The binder covered a patch of short strands and turns near the N-terminus of maltose O-acetyltransferase from Vibrio, where exposed backbone ran alongside both hydrophobic and charged side chains.

Target sequence: MAWGRFEVVCPENVKFGNNLTINPGVYLNAATTLTIGDNVALSAGSKIITTSLKDDGMESKMHVNNPVIIGSNVQIGAGAIVLSGVNIGDHVIVAAGSVVTKDIPSNSVVAGCPAKKIRDLNL

Starting binder, a 63-residue miniprotein: MPSKNQLQPGSKIYLILTDEKGEVLFEGPSEIQIDEDNELKFKDVPPSLLSKPGARAIIEFLN

Modelled complex:
């Protein structure tokens, strides 16, 4: 049963709206606030991460936490990764396997590692 | 028709909650709850367990 469960670190830091769908294998690391709007789908194996290592040349090995905000009407594709501090707007598709390192404006389709906008979402 | 795997108040789940060291704090059937601050909670799980540093919830939707 490789795909039956999902995992949340620090579940009390997760805030979510209506109609959130979470598929198997999803990993939510909410070491700080993770806010998710309405009508969001987290596809199988996708990951949202609010922590990273401090960029001090690895001298301290300390973690830095930055909140992640995901708006409404968003699909995070299978195996996609959203990194700490990223703000995703409304009406966004993140293609499967993408690595989101920077904010995504509303009405966007993004893909790749690092993810780049490839077109507007047709609304 | 409701979608499968929808995370909402009242969703029936099987929960394994651990601390950051992997010690099991709660295991068994539960339900998704949202408190007055819109924060994720679980039926019959004291909030003090969720407040432990690095608390991890492994969640399976029942059905």

All structures and changes in binding described here came from prediction, not measurement. Mutations were always in the binder, and the residues they touched belonged to the target. The starting binder served as the first lead.

## Design 1: Asp37 to Pro, Phe61 to Leu

Asp37, in a loop, grazed target Lys15, while Phe61, on the binder's last strand, rested against Phe6. The pair was predicted to impair binding. Pro37 and Leu61 kept those contacts, and binder Leu7 also reached Phe6. Lost aromatic packing or a constrained loop may have been responsible.

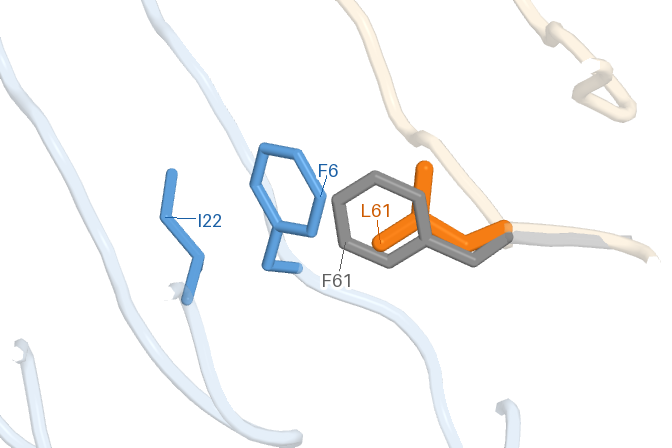
Phe61 to Leu near target Phe6 and Ile22, with the old side chain gray, the new one orange and target residues blue. Only one of the repeated predictions is pictured each time, with dashes for its possible hydrogen bonds; some don't hold up in repeat predictions, and the text doesn't count them.

## Design 2: Leu7 to Met, Gln8 to Arg

In the N-terminal loop, Leu7 lay against target Phe16, Leu20 and Ile22 and made a backbone hydrogen bond with Leu20; Gln8 had no steady partner. The modelled interface improved, and this became the current lead. Met7 kept leucine's contacts and added Phe6, plausibly through its longer, flexible side chain. Arg8 found no lasting contact, but its contribution could not be separated.

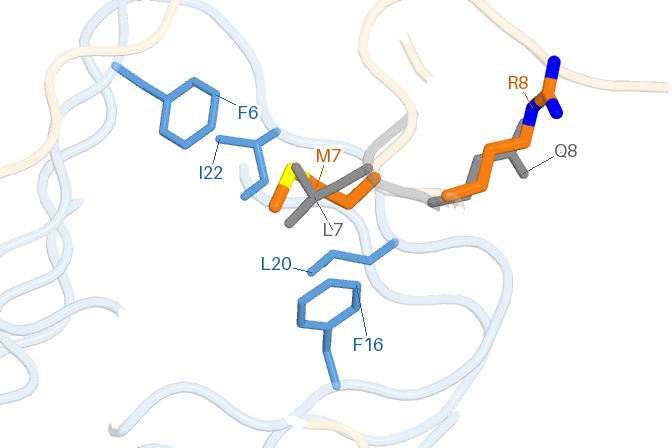
Leu7 to Met and Gln8 to Arg, with target Phe6, Phe16, Leu20 and Ile22.

## Design 3: Met7 to Phe, Ser11 to Ala

Met7 sat in that hydrophobic cluster, whereas Ser11 made no consistent target contact. This was a far poorer predicted binder. Phe7 touched the same cluster but lost the backbone bond to Leu20. Although binder Ile58 gained contact with Glu7, Leu40 lost its bond to Val14 and Phe42 left Pro11. The rigid ring may have shifted the binder, though Ala11 could share the blame.

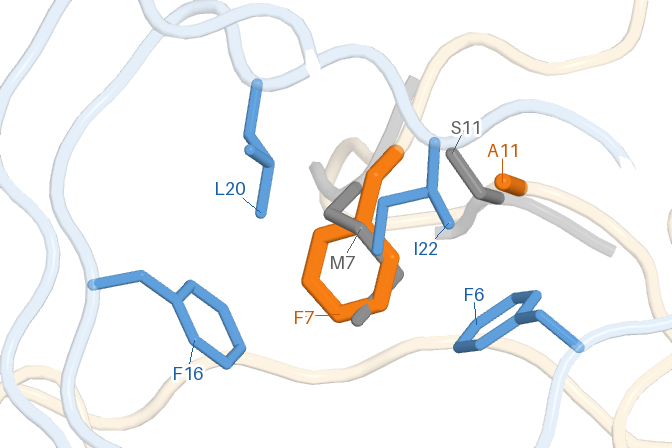
Met7 to Phe and Ser11 to Ala, with target Phe6, Phe16, Leu20 and Ile22.

## Design 4: Ser51 to Leu, Phe61 to Leu

Ser51, in the binder's helix, brushed target Glu12, and Phe61 leaned on Phe6. The combination was computed to be strongly unfavorable. Leu51 settled against Glu12, while Leu61 gave up Phe6 and made a backbone bond with Gly4. Both designs containing Leu61 had fared poorly, hinting that the ring mattered, but neither isolated it.

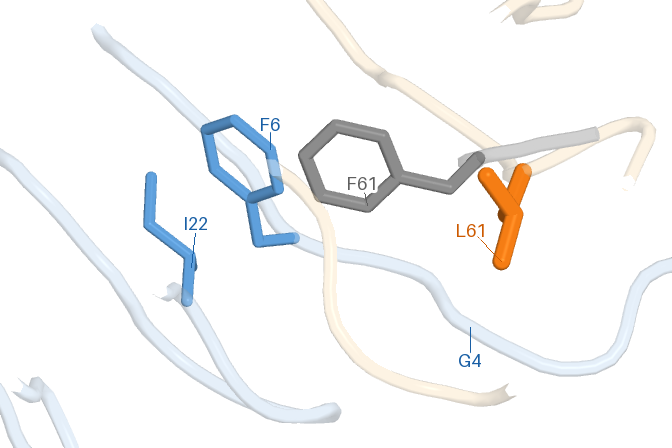
Phe61 to Leu, with target Gly4, Phe6 and Ile22.

## Design 5: Phe42 to Trp, Phe61 to Trp

These strand residues covered target Pro11 and Phe6, respectively. The modelled interface deteriorated sharply. Both tryptophans kept those partners, and Trp61 hydrogen-bonded to the Ile22 backbone, but binder Leu40 lost its backbone bond to Val14. The extra bulk probably disturbed the strand pairing.

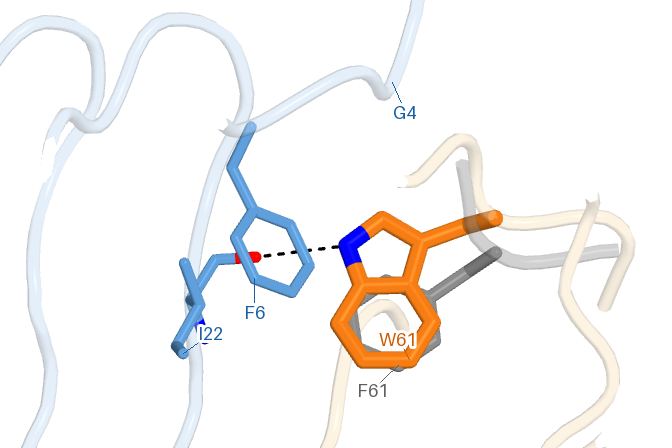
Phe61 to Trp, with target Gly4, Phe6 and Ile22.

## Design 6: Glu39 to Lys

Glu39, on the binder's third strand, lay alongside target Lys15. The mutation was predicted to be helpful and joined the current lead. Lys39 still lay against Lys15, so the contacts did not explain the gain. Simple charge pairing with that neighbor would have suggested the opposite result.

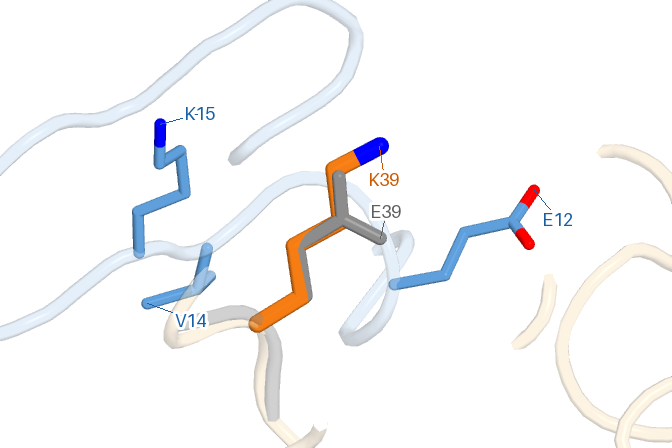
Glu39 to Lys, with target Glu12, Val14 and Lys15.

## Design 7: Ile32 to Met

Ile32, on the second strand, only skimmed target Phe16. Replacing it was predicted to be very harmful. Met32 had no stable target contact, and binder Leu40 came away from Pro11. The branched isoleucine may have supported the binder's own sheet and so positioned the residues that did bind.

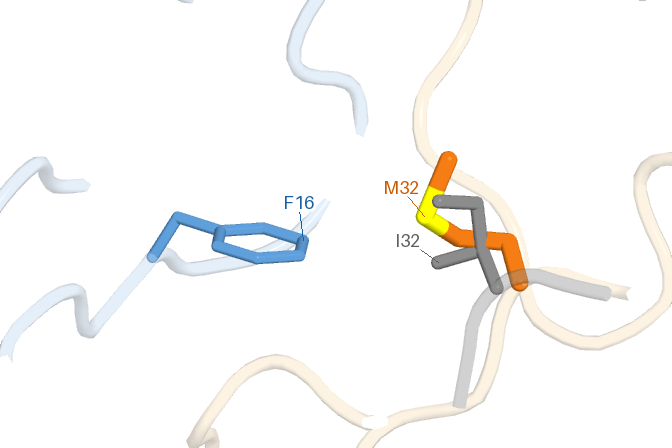
Ile32 to Met, with target Phe16.

## Design 8: Ile59 to Lys

Ile59, on the last strand, met target Phe6 through both its side chain and backbone hydrogen bonding. Lysine was predicted to impair binding severely. No reliable bound arrangement emerged, probably because a charge was poorly suited to this hydrophobic spot.

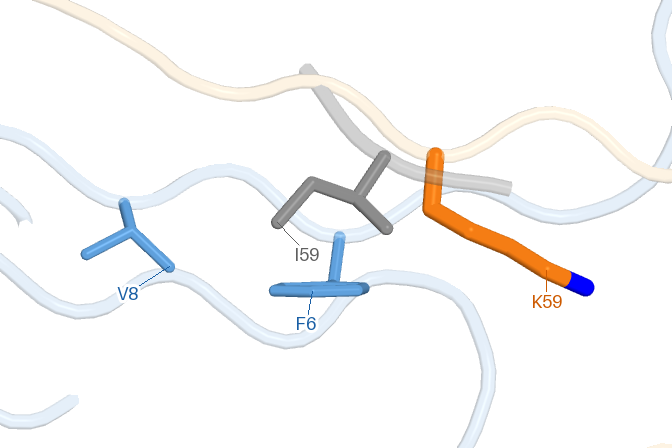
Ile59 to Lys, with target Phe6 and Val8.

## Design 9: Met7 to Tyr

Met7 spanned target Phe6, Phe16, Leu20 and Ile22. The change was computed to be highly unfavorable. Tyr7 kept the backbone bond to Leu20, but its side chain packed only against Ile22, and binder Leu40 lost Pro11. Together with the phenylalanine design, this suggested that an aromatic ring fitted the site badly.

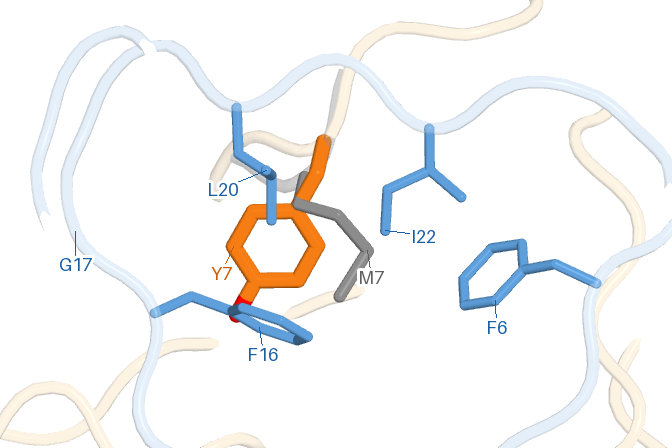
Met7 to Tyr, with target Phe6, Phe16, Leu20 and Ile22.

## Design 10: Lys4 to Pro, Lys39 to Arg

Lys4, in the N-terminal loop, lightly touched target Thr21, and Lys39 flanked Lys15. The pair was predicted to be harmless but no better, so the current lead stayed. Pro4 rested on Trp3. Arg39 hydrogen-bonded to the Glu12 backbone but brought its charge close to Lys15, effects that may have cancelled.

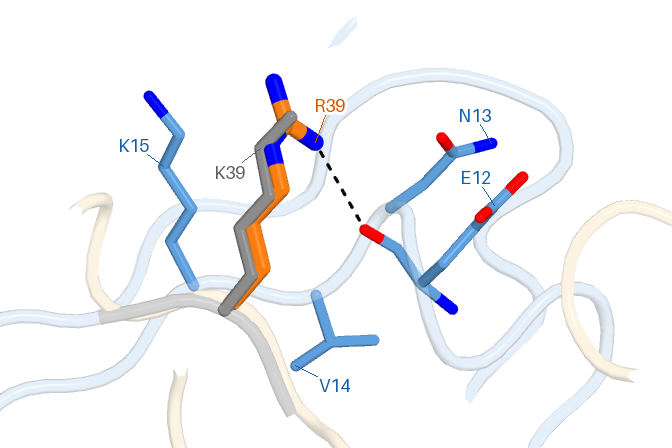
Lys39 to Arg, with target Glu12, Asn13, Val14 and Lys15.

## Design 11: Leu40 to Trp, Ile59 to Asp

Leu40 contacted target Pro11 and Phe16 and paired with the Val14 backbone, while Ile59 paired with Phe6. The result was a much poorer predicted binder. The complex could not be modelled with confidence. Crowding at position 40 or charge at 59 could each have sufficed, the latter echoing the lysine result.

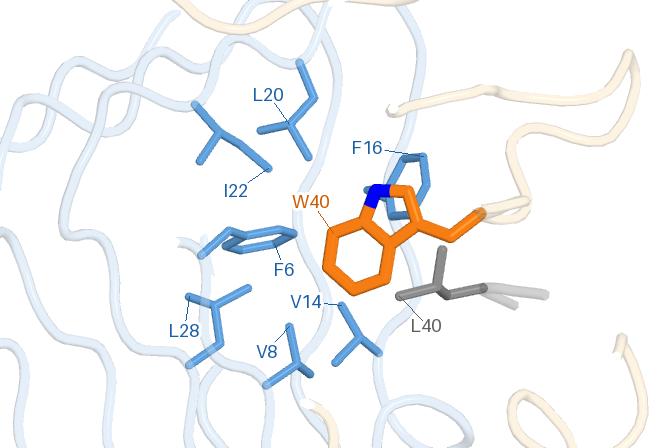
Leu40 to Trp, with target residues including Phe6, Val14 and Phe16.

## Design 12: Met7 to Leu, Ser51 to Lys

Met7 occupied the hydrophobic cluster, and Ser51 just reached target Glu12. Predicted binding was essentially unchanged, and neither mutation was kept. Leu7 lost only Phe6, while Lys51 lay against Glu12 without a salt bridge. Either the changes offset each other, or methionine's advantage over leucine was small.

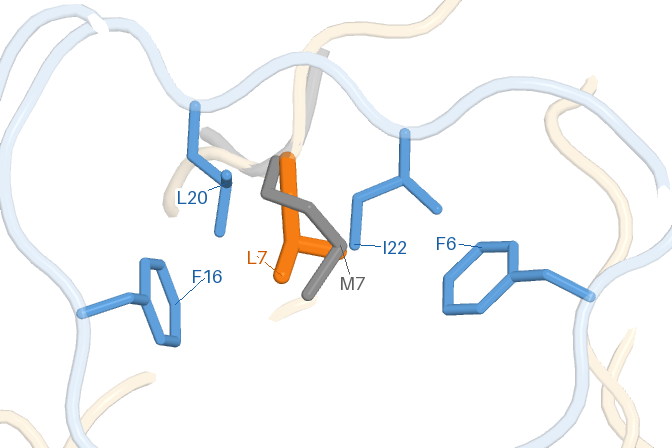
Met7 to Leu, with target Phe6, Phe16, Leu20 and Ile22.

## Design 13: Met7 to Tyr, Ala57 to Trp

Met7 again started in the cluster, and Ala57, on the last strand, made a backbone bond with target Val8. These mutations were predicted to be severely harmful. No trustworthy binding position was found. Tyr7 had already been damaging alone, so little could be concluded about Trp57.

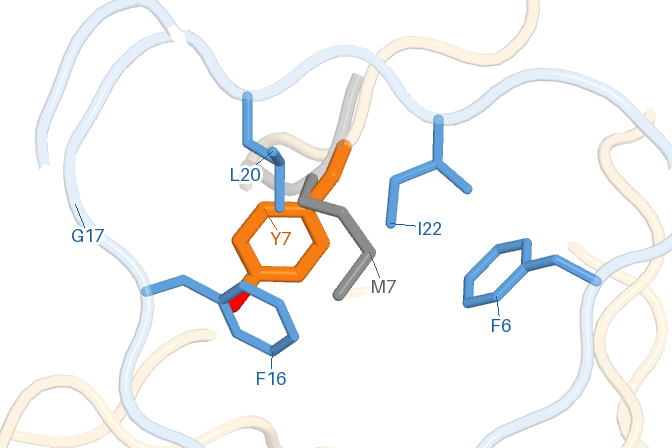
Met7 to Tyr, with target Phe6, Phe16, Leu20 and Ile22.

## Design 14: Leu40 to Met, Gly54 to Tyr

Leu40 sat against target Pro11 and Phe16, and Gly54, in a loop, grazed Cys10. The pair was computed to be neutral and was not adopted. Met40 preserved leucine's contacts and added packing on Val14, while Tyr54 merely brushed Val9, Cys10 and Ala31. A flexible side chain of similar size apparently suited position 40.

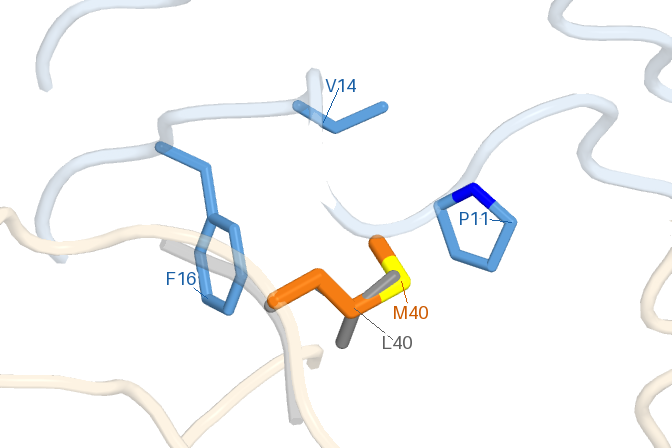
Leu40 to Met, with target Pro11, Val14 and Phe16.

## Design 15: Arg56 to Glu, Ala57 to Phe

Arg56 lay across target Glu7 and Val9, forming a salt bridge with the former, and Ala57 paired with Val8. The modelled interface deteriorated greatly. Glu56 put like charges together at Glu7. Phe57 kept its backbone bond and reached Val8 and Pro11, but binder Ala55 lost its bond to Cys10. Repulsion, crowding or both probably loosened this stretch.

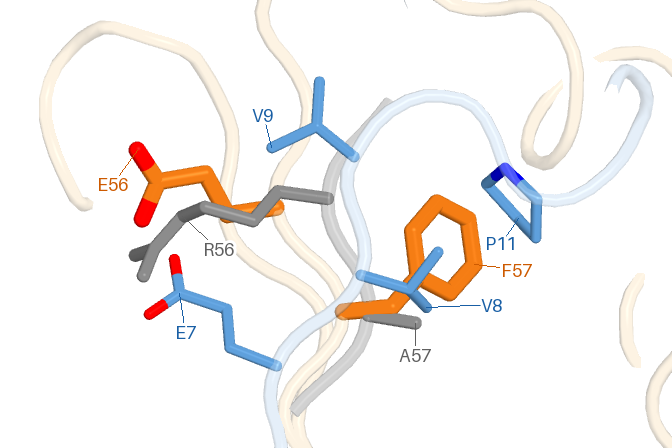
Arg56 to Glu and Ala57 to Phe, with target Glu7, Val8, Val9 and Pro11.

## Design 16: Arg56 to Tyr

Arg56 supplied the salt bridge to target Glu7 and also covered Val9. Tyrosine was predicted to be harmless, without displacing the current lead. It packed against both residues and hydrogen-bonded to Glu7, suggesting that coverage plus a polar partner could substitute for positive charge.

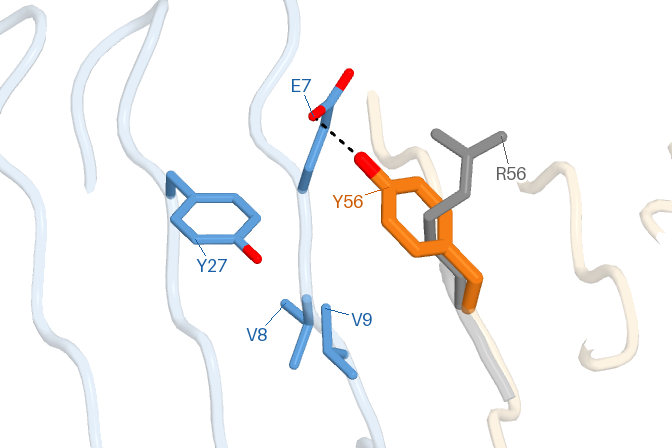
Arg56 to Tyr, with target Glu7, Val8, Val9 and Tyr27.

## Design 17: Ala55 to Ser

Ala55, just before the last strand, made a backbone bond with target Cys10. The modelled interface held steady, and alanine was retained. Ser55 made the same bond, as expected for a small swap at a main-chain contact.

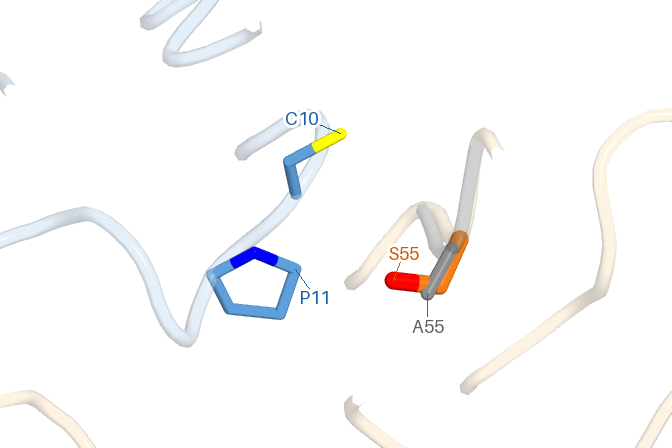
Ala55 to Ser, with target Cys10 and Pro11.

## Design 18: Lys39 to Trp, Ile59 to Asn

Lys39 lay beside target Lys15, and Ile59 against Phe6. The pair was computed to be unfavorable. Trp39 spread over Asn13, Val14, Lys15 and Thr33, Asn59 kept its contacts and added a hydrogen bond to the Phe6 backbone, and binder Phe61 reached Gly4. These additions may not have repaid the loss of a hydrophobic residue at 59, though Trp39 could also have contributed.

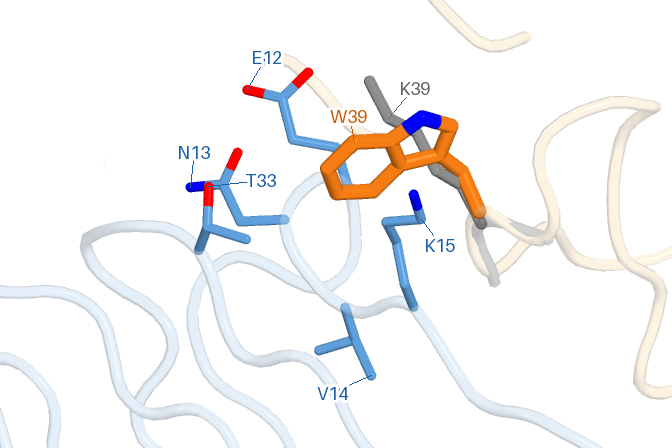
Lys39 to Trp, with target Glu12, Asn13, Val14, Lys15 and Thr33.

## What this target wants from a binder

The best design was design 6, carrying Leu7 to Met, Gln8 to Arg and Glu39 to Lys. It was a far better predicted binder than the start, with a confidently modelled interface.

Final binder: MPSKNQMRPGSKIYLILTDEKGEVLFEGPSEIQIDEDNKLKFKDVPPSLLSKPGARAIIEFLN

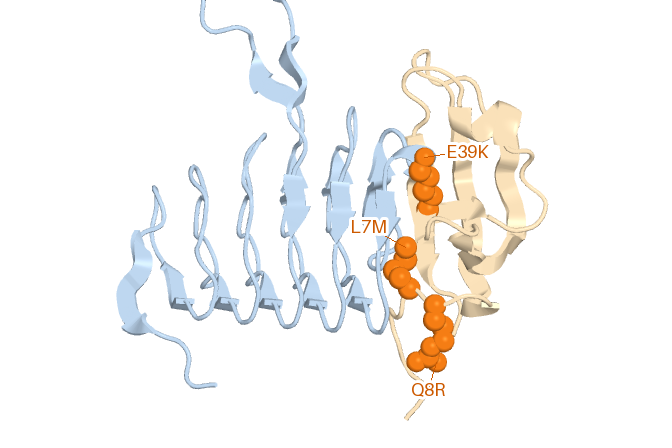
The final complex, with the target pale blue, the binder pale orange and side chains that differ from the start as orange spheres.

The predictions favored a binder that preserved backbone pairing: binder residues 55, 57 and 59 with target Cys10, Val8 and Phe6, residues 38 and 40 with Phe16 and Val14, and residues 5 and 7 with Ile22 and Leu20.

Around that framework, they favored Met or Leu at binder positions 7 and 40, and Ile at 59 and at the supporting position 32. The phenylalanines at 42 and 61, covering target Pro11 and Phe6, were best left alone, although they were only changed alongside other residues. Position 56 accepted Arg or Tyr opposite target Glu7, position 39 preferred Lys to Glu, and 55 tolerated Ala or Ser. Binder Glu60, never varied, formed a salt bridge with target Arg5.

The predictions argued against aromatic rings at position 7 and charge at 59 and, less cleanly, against an acid at 56 or bulky replacements at 40, 42, 57 and 61. Extra contacts were no guarantee of better predicted binding, especially when backbone pairing was lost.